# Design review: a minibinder against a Shewanella glycine cleavage system repressor

The binder covers a surface of β-strands, the loops bordering them and the C-terminal tail of the target, a glycine cleavage system transcriptional repressor from an unclassified Shewanella. Charged, polar and hydrophobic side chains all contribute to this face.

Target sequence, possibly one domain of the protein: MQQTLITNVQGKIAANTLTELAKISRQAGAHWLTCKLIQLDGQFSALIKLEIDTEKLLTLQQALSQAMPQLSFQYHEIAAVPTPHTITKFLTLDCLDRQGLTHDIQHLLMDIDAQIDEFEHSRMMVSSIGETVYRANIRVRLVEDMSDDELTRAIENISHGMRVTVEPLLHS

Starting minibinder, 83 residues: NILTKEEQKRVRELIDEFMKEFVPVIDRLHKANVPGIEIMFRFNDAAEEYAKEKGLSQQQFNLFQRKSFDSFIAELNKLPPRQ

Backbone model:
Amino acid sequence: MQQTLITNVQGKIAANTLTELAKISRQAGAHWLTCKLIQLDGQFSALIKLEIDTEKLLTLQQALSQAMPQLSFQYHEIAAVPTPHTITKFLTLDCLDRQGLTHDIQHLLMDIDAQIDEFEHSRMMVSSIGETVYRANIRVRLVEDMSDDELTRAIENISHGMRVTVEPLLHS
Amino acid sequence: NILTKEEQKRVRELIDEFMKEFVPVIDRLHKANVPGIEIMFRFNDAAEEYAKEKGLSQQQFNLFQRKSFDSFIAELNKLPPRQ
Repeated sequence: MQQTLITNVQGKIAANTLTELAKISRQAGAHWLTCKLIQLDGQFSALIKLEIDTEKLLTLQQALSQAMPQLSFQYHEIAAVPTPHTITKFLTLDCLDRQGLTHDIQHLLMDIDAQIDEFEHSRMMVSSIGETVYRANIRVRLVEDMSDDELTRAIENISHGMRVTVEPLLHS
Repeated sequence: NILTKEEQKRVRELIDEFMKEFVPVIDRLHKANVPGIEIMFRFNDAAEEYAKEKGLSQQQFNLFQRKSFDSFIAELNKLPPRQ
């Protein structure tokens, strides 16, 4: 009987870490469905959604722990329930930096029932105007199909001069 | 609607045309020591107004808005520092 898991993996990453994780997982009978990995300042964290036969799960856990004892692993069983119809959009927000900006962005997204899948931000000094530009890149899931214009107008009111862009779909 | 290479090229050409006209405005406002927030607001307003006149699809408009801001920041970075 197959089950679906989320595996949390954390630690310091080496050049072959992800390749070895995938290899050991395949050898233990796991099939990776999704891998989301982030690296920050030499530390990494990954969420790996996988399928495996229930009787093979202990073998997988032991193989990973033994092969990579320097990494931390956590396992969470999840139900294979179809996700409700949602629309994913990637947003870029650009504005002058101020205190509380990240909080106000998150609060507004919650108010419009947008689920945040990814949120990253950075700051860039623009010395020609003596200001710092805040940029947020946000992946959201929406329950209802808001038009891009409706979405951007809802968000722009967070700060004077905020520019909100829905990332276009492009042929490569 | 996925933008074709030709649709993307049109948007890039429009950004170039807009920036040709807006760069002198940036230079004038910078020399006049206009606050950065006001320069940014005028850029955002002018860029949106320009793009809305061009009959762009929603995806083309999104591309215009994203890439024109990059061009604006690049032009600001060419200017000398101020307070």

All structures and binding effects here are predicted by computation; none is measured.

The binder's third helix lies across the strands, its N-terminus runs beside target L169–H171, and its C-terminal end meets the target's S127–I129 loop. Each candidate is made from and compared with the parent sequence, meaning the best design so far.

## The S127–I129 loop and the target's tail

The first candidate is Q59→A/R82→K. Binder Q59 hydrogen-bonds to the backbone of target L169, while R82 bonds to the backbone of target S127 and S128 and rests against S128 and I129. The mutant should bind less avidly than the parent sequence. A59 only grazes target P168, and K82 keeps just the contact with target S128. The lost hydrogen bonds are a plausible cause, though either mutation could be responsible.

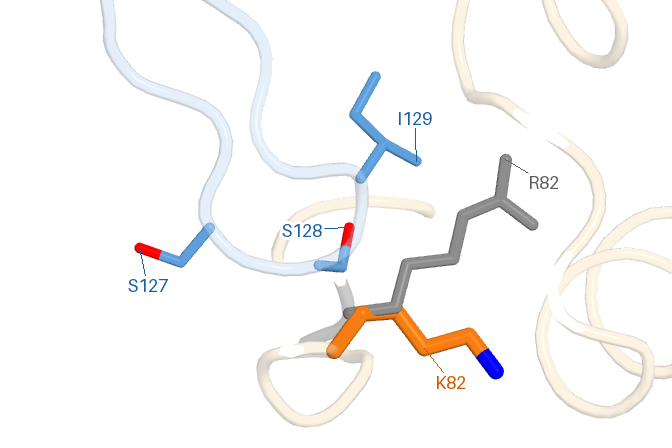
R82→K beside target S127, S128 and I129, with the old side chain gray, the new one orange and target residues blue. Throughout, dashed lines are the polar contacts of just the one model drawn; only those that persist from model to model count as bonds in the text.

Q8→R/F69→A changes a glutamine that touches target L170 and bonds to the H171 backbone, and a ring lying against target D94 and R163. Calculations indicate that the pair strongly disfavors complex formation. No reliable binding pose emerges. Removing the ring may leave a gap over the strands, but its effect is not isolated.

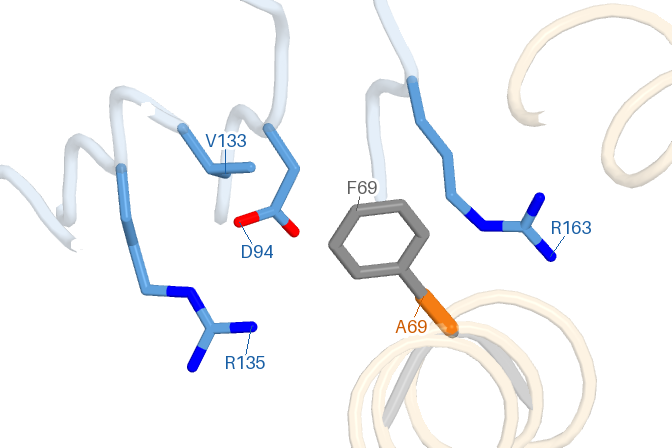
F69→A, with the variant overlaid on the parent's pose, near target D94, V133, R135 and R163.

L3→Y/L76→H replaces two leucines. Binder L3 pairs its backbone with target L169 and H171 and touches L170; binder L76 nestles against target V126 and I129, its backbone bonding to S128. The predicted result for binding is a large loss relative to the parent sequence. The complex cannot be modelled with confidence. Histidine may be too polar for its hydrophobic neighbors, or tyrosine too bulky beside the tail.

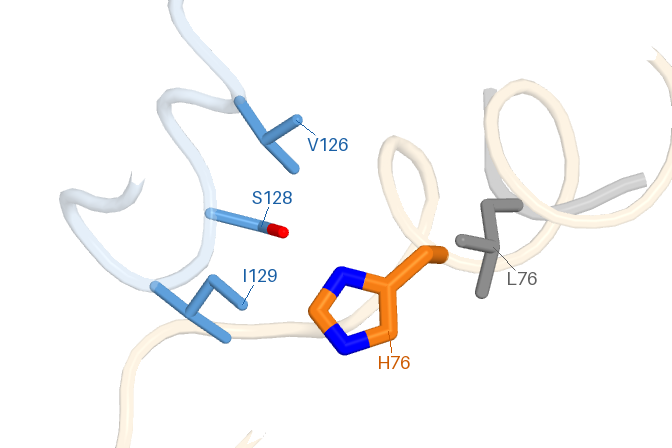
L76→H with target V126, S128 and I129.

N77→I alters a residue that only brushes target V126. For predicted binding, it is probably a wash. I77 skims target S128, and binder K5 gains a bond to the target S172 backbone, but binder L76, P81 and R82 lose contacts around the loop. The added hydrophobic surface seems to find little to cover.

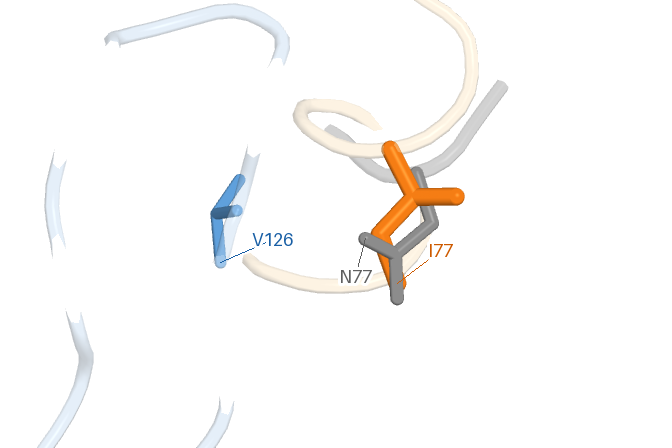
N77→I near target V126.

I2→L/L76→R changes the isoleucine lying along target L169–H171 and the leucine against target V126 and I129. The variant is predicted to perform far worse than the parent sequence, and it has no dependable pose. A charge in that hydrophobic patch is the likelier problem, although the change at binder position 2 cannot be cleared.

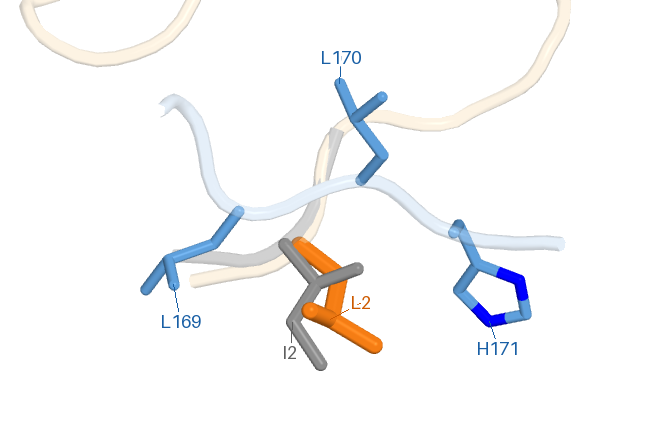
I2→L alongside target L169, L170 and H171.

## The margins: L96, M124 and the tail

In I37→V/N77→W, the original isoleucine touches target L96 and H160, while the asparagine hardly reaches target V126. This binder is expected to be a hit comparable to the parent sequence. V37 keeps target L96 but loses H160, and W77 settles against target M124. The changes may offset each other, or both may matter little.

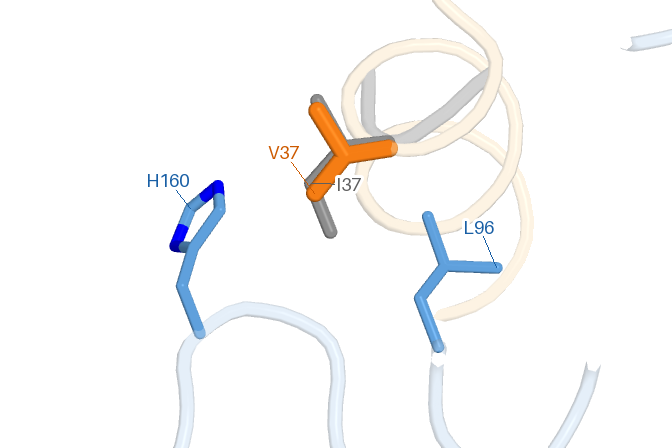
I37→V with target L96 and H160.

Q8→V replaces the side chain that meets target L170 and bonds to the H171 backbone. The mutant should bind less avidly than the parent sequence. V8 scarcely reaches target L170, binder L63 loses its contact with that residue, and binder R82 loses its pairing with target S127. Short and nonpolar, valine probably cannot secure the tail as glutamine does.

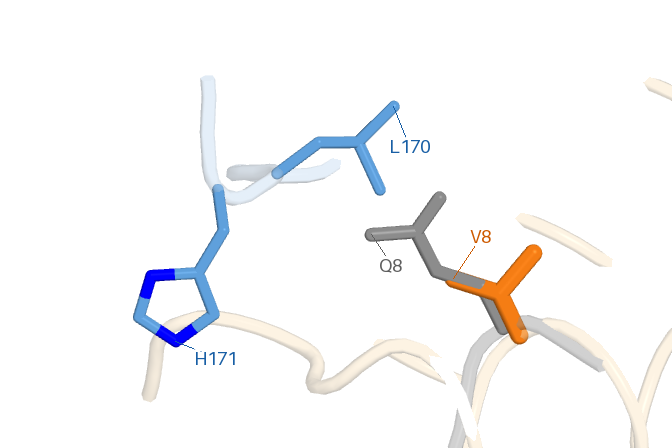
Q8→V near target L170 and H171.

N1→I changes the binder's first residue, which only grazes target L169. Calculations indicate that it disfavors complex formation. I1 is just as peripheral, and distant contacts shift in both directions, so the local contacts do not explain the result.

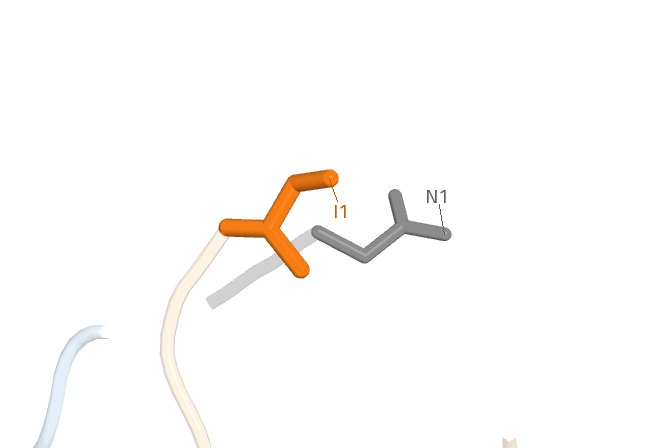
N1→I, with no target residue close enough to be drawn.

## The strand face and its borders

Q59→W/R66→D changes the glutamine bonded to the target L169 backbone and an arginine that lies over target T92 and T165 and salt-bridges E167. Modelled binding shows a loss relative to the parent sequence. W59 leans on target E167 and P168, while binder I2 and L3 lose tail contacts. D66 still touches target T165 but sits near the acidic D94 and E167. Charge repulsion and a disturbed tail could both contribute.

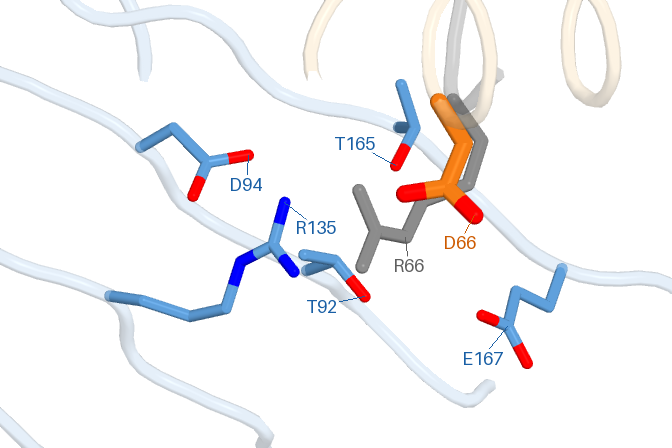
R66→D among target T92, D94, R135, T165 and E167.

L63→Y/Q65→D replaces a leucine against target P168 and L170 and a glutamine hydrogen-bonded to target R163. The prediction is a probable impairment, and a large one. D65 forms a salt bridge with target R163, but Y63 finds no stable contact, and binder I2 and L3 lose part of their hold on the tail. The new charge pair apparently cannot make up for that disruption.

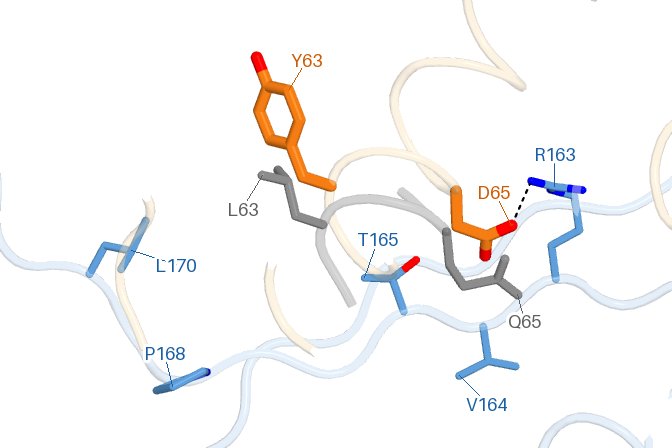
L63→Y/Q65→D with target R163, V164, T165, P168 and L170.

In G36→Q/Q58→V, the glycine lies just within reach of target L96, I129 and E131, and the glutamine rests on target D148. The variant is predicted to perform much worse than the parent sequence. With no trustworthy pose, the cause is uncertain; a side chain at binder position 36 may crowd a close approach that glycine allows.

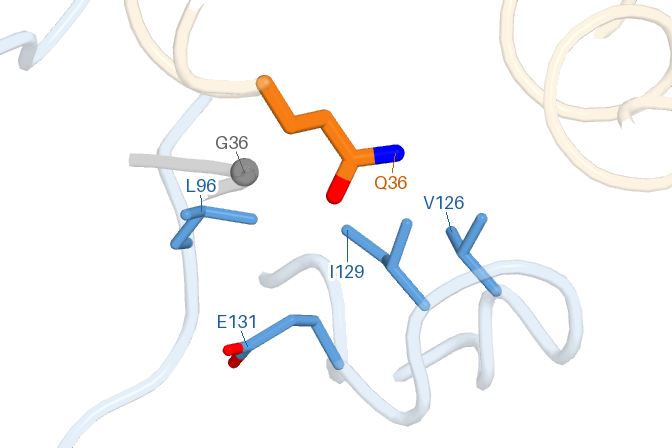
G36→Q near target L96, V126, I129 and E131.

S68→Q lengthens a side chain that hydrogen-bonds to target R163. This binder is expected to be a weaker hit than the parent sequence. Q68 loses the bond and only brushes the arginine, suggesting that serine's short reach suits the spacing.

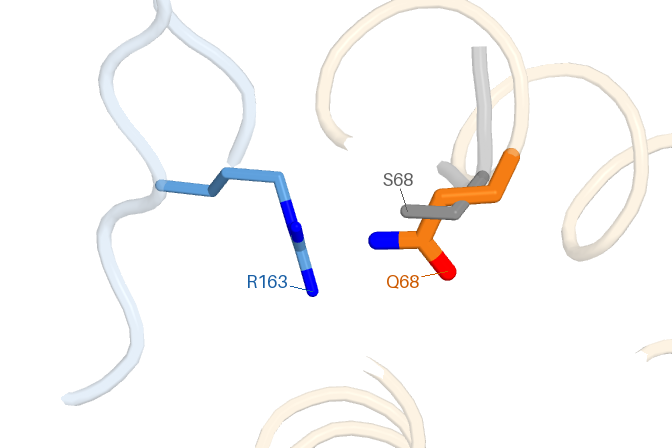
S68→Q beside target R163.

## H160, the target's arginines and the tail pairing

I37→Q puts a polar side chain where isoleucine touches target L96 and H160. The mutant should bind more avidly than the parent sequence, and it becomes the new parent. Q37 touches the same residues, so contacts alone do not explain the gain. Glutamine may keep the reach that valine lacks while offering a more suitable polar neighbor to the histidine.

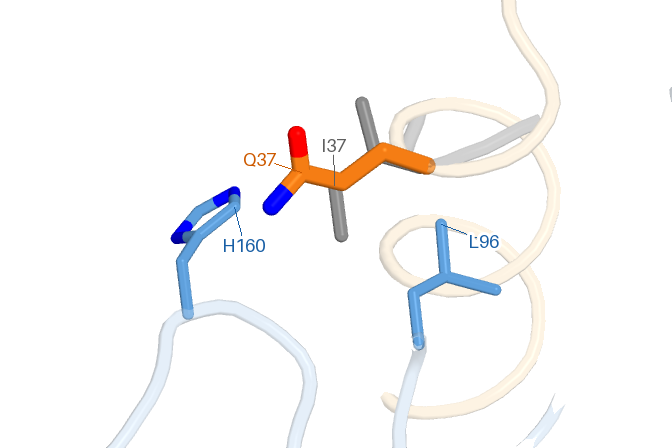
I37→Q with target L96 and H160.

D70→E, made with Q37 in place, extends the acid that salt-bridges target R135. Calculations indicate that it disfavors complex formation. E70 has no persistent target contact despite keeping the charge, so the bridge probably depends on side-chain length.

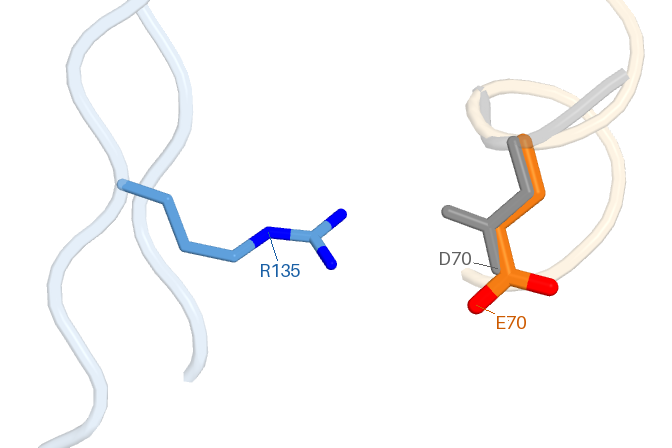
D70→E near target R135.

I2→M/L3→I changes the residue lying along target L169–H171 and its neighbor, which pairs backbones with that stretch. The computed result for binding is parity with the parent sequence, which is retained. Both positions keep their contacts, consistent with backbone pairing that tolerates some similar hydrophobic side chains.

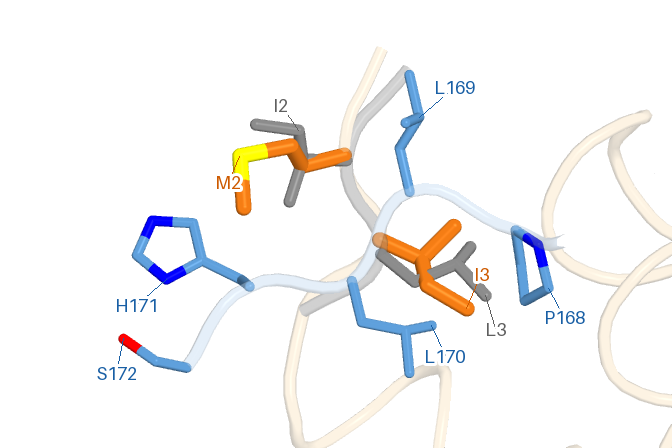
I2→M/L3→I along target P168–S172.

F41→D/Q65→Y replaces a ring that, in this parent, touches target H160 and G161, and a glutamine whose backbone bonds to target R163. The prediction is a probable improvement, and both mutations are carried forward. D41 hydrogen-bonds to target H160, and Y65 lies against target R163 and T165. Binder E48 gains a salt bridge to that arginine, while binder N44 loses its hydrogen bond to it. A polar partner for histidine and a ring against arginine are both plausible benefits, but neither mutation is tested alone.

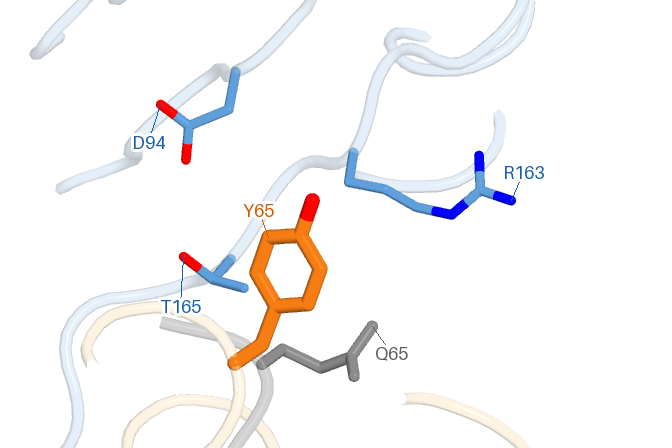
Q65→Y with target D94, R163 and T165.

## The M124–I129 strand and loop

R82→V shortens the residue that bonds to the target S127 and S128 backbone and touches S128 and I129. The variant is predicted to perform on par with the parent sequence and is not kept. V82 preserves the backbone pairing with target S127 and the I129 contact. The earlier K82 candidate loses both, so these may matter more than a positive charge.

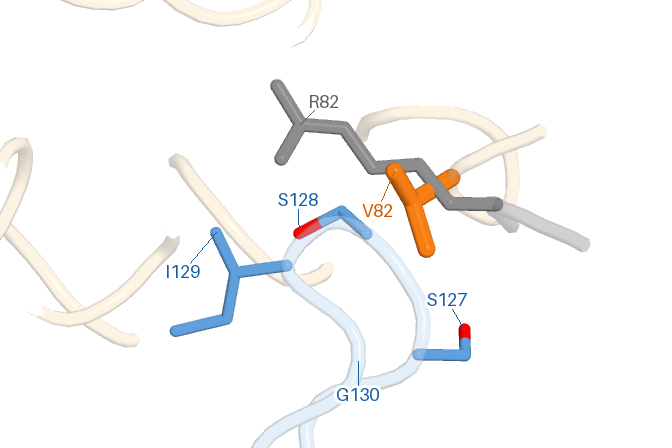
R82→V beside target S127–G130.

N77→L changes an asparagine at the fringe of target M124–V126 and S128. This binder is expected to be a comparable hit, so the parent sequence stands. L77 rests against target M124 and V126, yet, as in the W77 candidate, added contact brings no clear benefit. The position may be too peripheral to matter much.

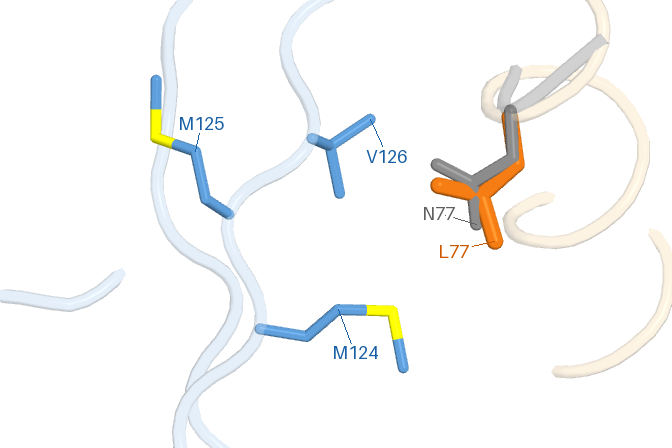
N77→L with target M124, M125 and V126.

## The whole interface

The best design carries I37→Q/F41→D/Q65→Y. It is predicted to bind far better than the starting design, with moderate confidence in the modelled interface.

Final sequence: NILTKEEQKRVRELIDEFMKEFVPVIDRLHKANVPGQEIMDRFNDAAEEYAKEKGLSQQQFNLFYRKSFDSFIAELNKLPPRQ

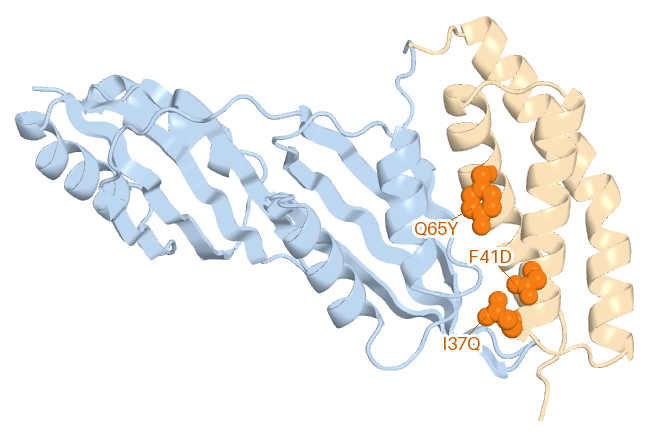
The final complex, with the target pale blue, the binder pale orange and the side chains that differ from the start as orange spheres.

Over the target's strands, the predictions favor aromatic residues at binder positions 65 and 69, arginine at 66 near target E167, a short serine at 68, and aspartate at 70 facing target R135. Beside target H160, they favor polar partners, binder Q37 and D41. Single mutations support the choices at 37, 68 and 70; the others rest on paired changes.

At the edges, the favored binder holds the target's tail through hydrophobic residues at 2, 3 and 63, backbone pairing at 3, and hydrogen-bonding glutamines at 8 and 59. It meets the target's loop with leucine at 76 and backbone pairing at 82, while position 77 tolerates varied side chains. The predictions argue against lengthening binder S68 or D70, or placing valine at 8 or isoleucine at 1. More tentatively, they suggest avoiding an acid at 66, a polar or charged residue at 76, added bulk at 36, and large rings at 3, 59 or 63.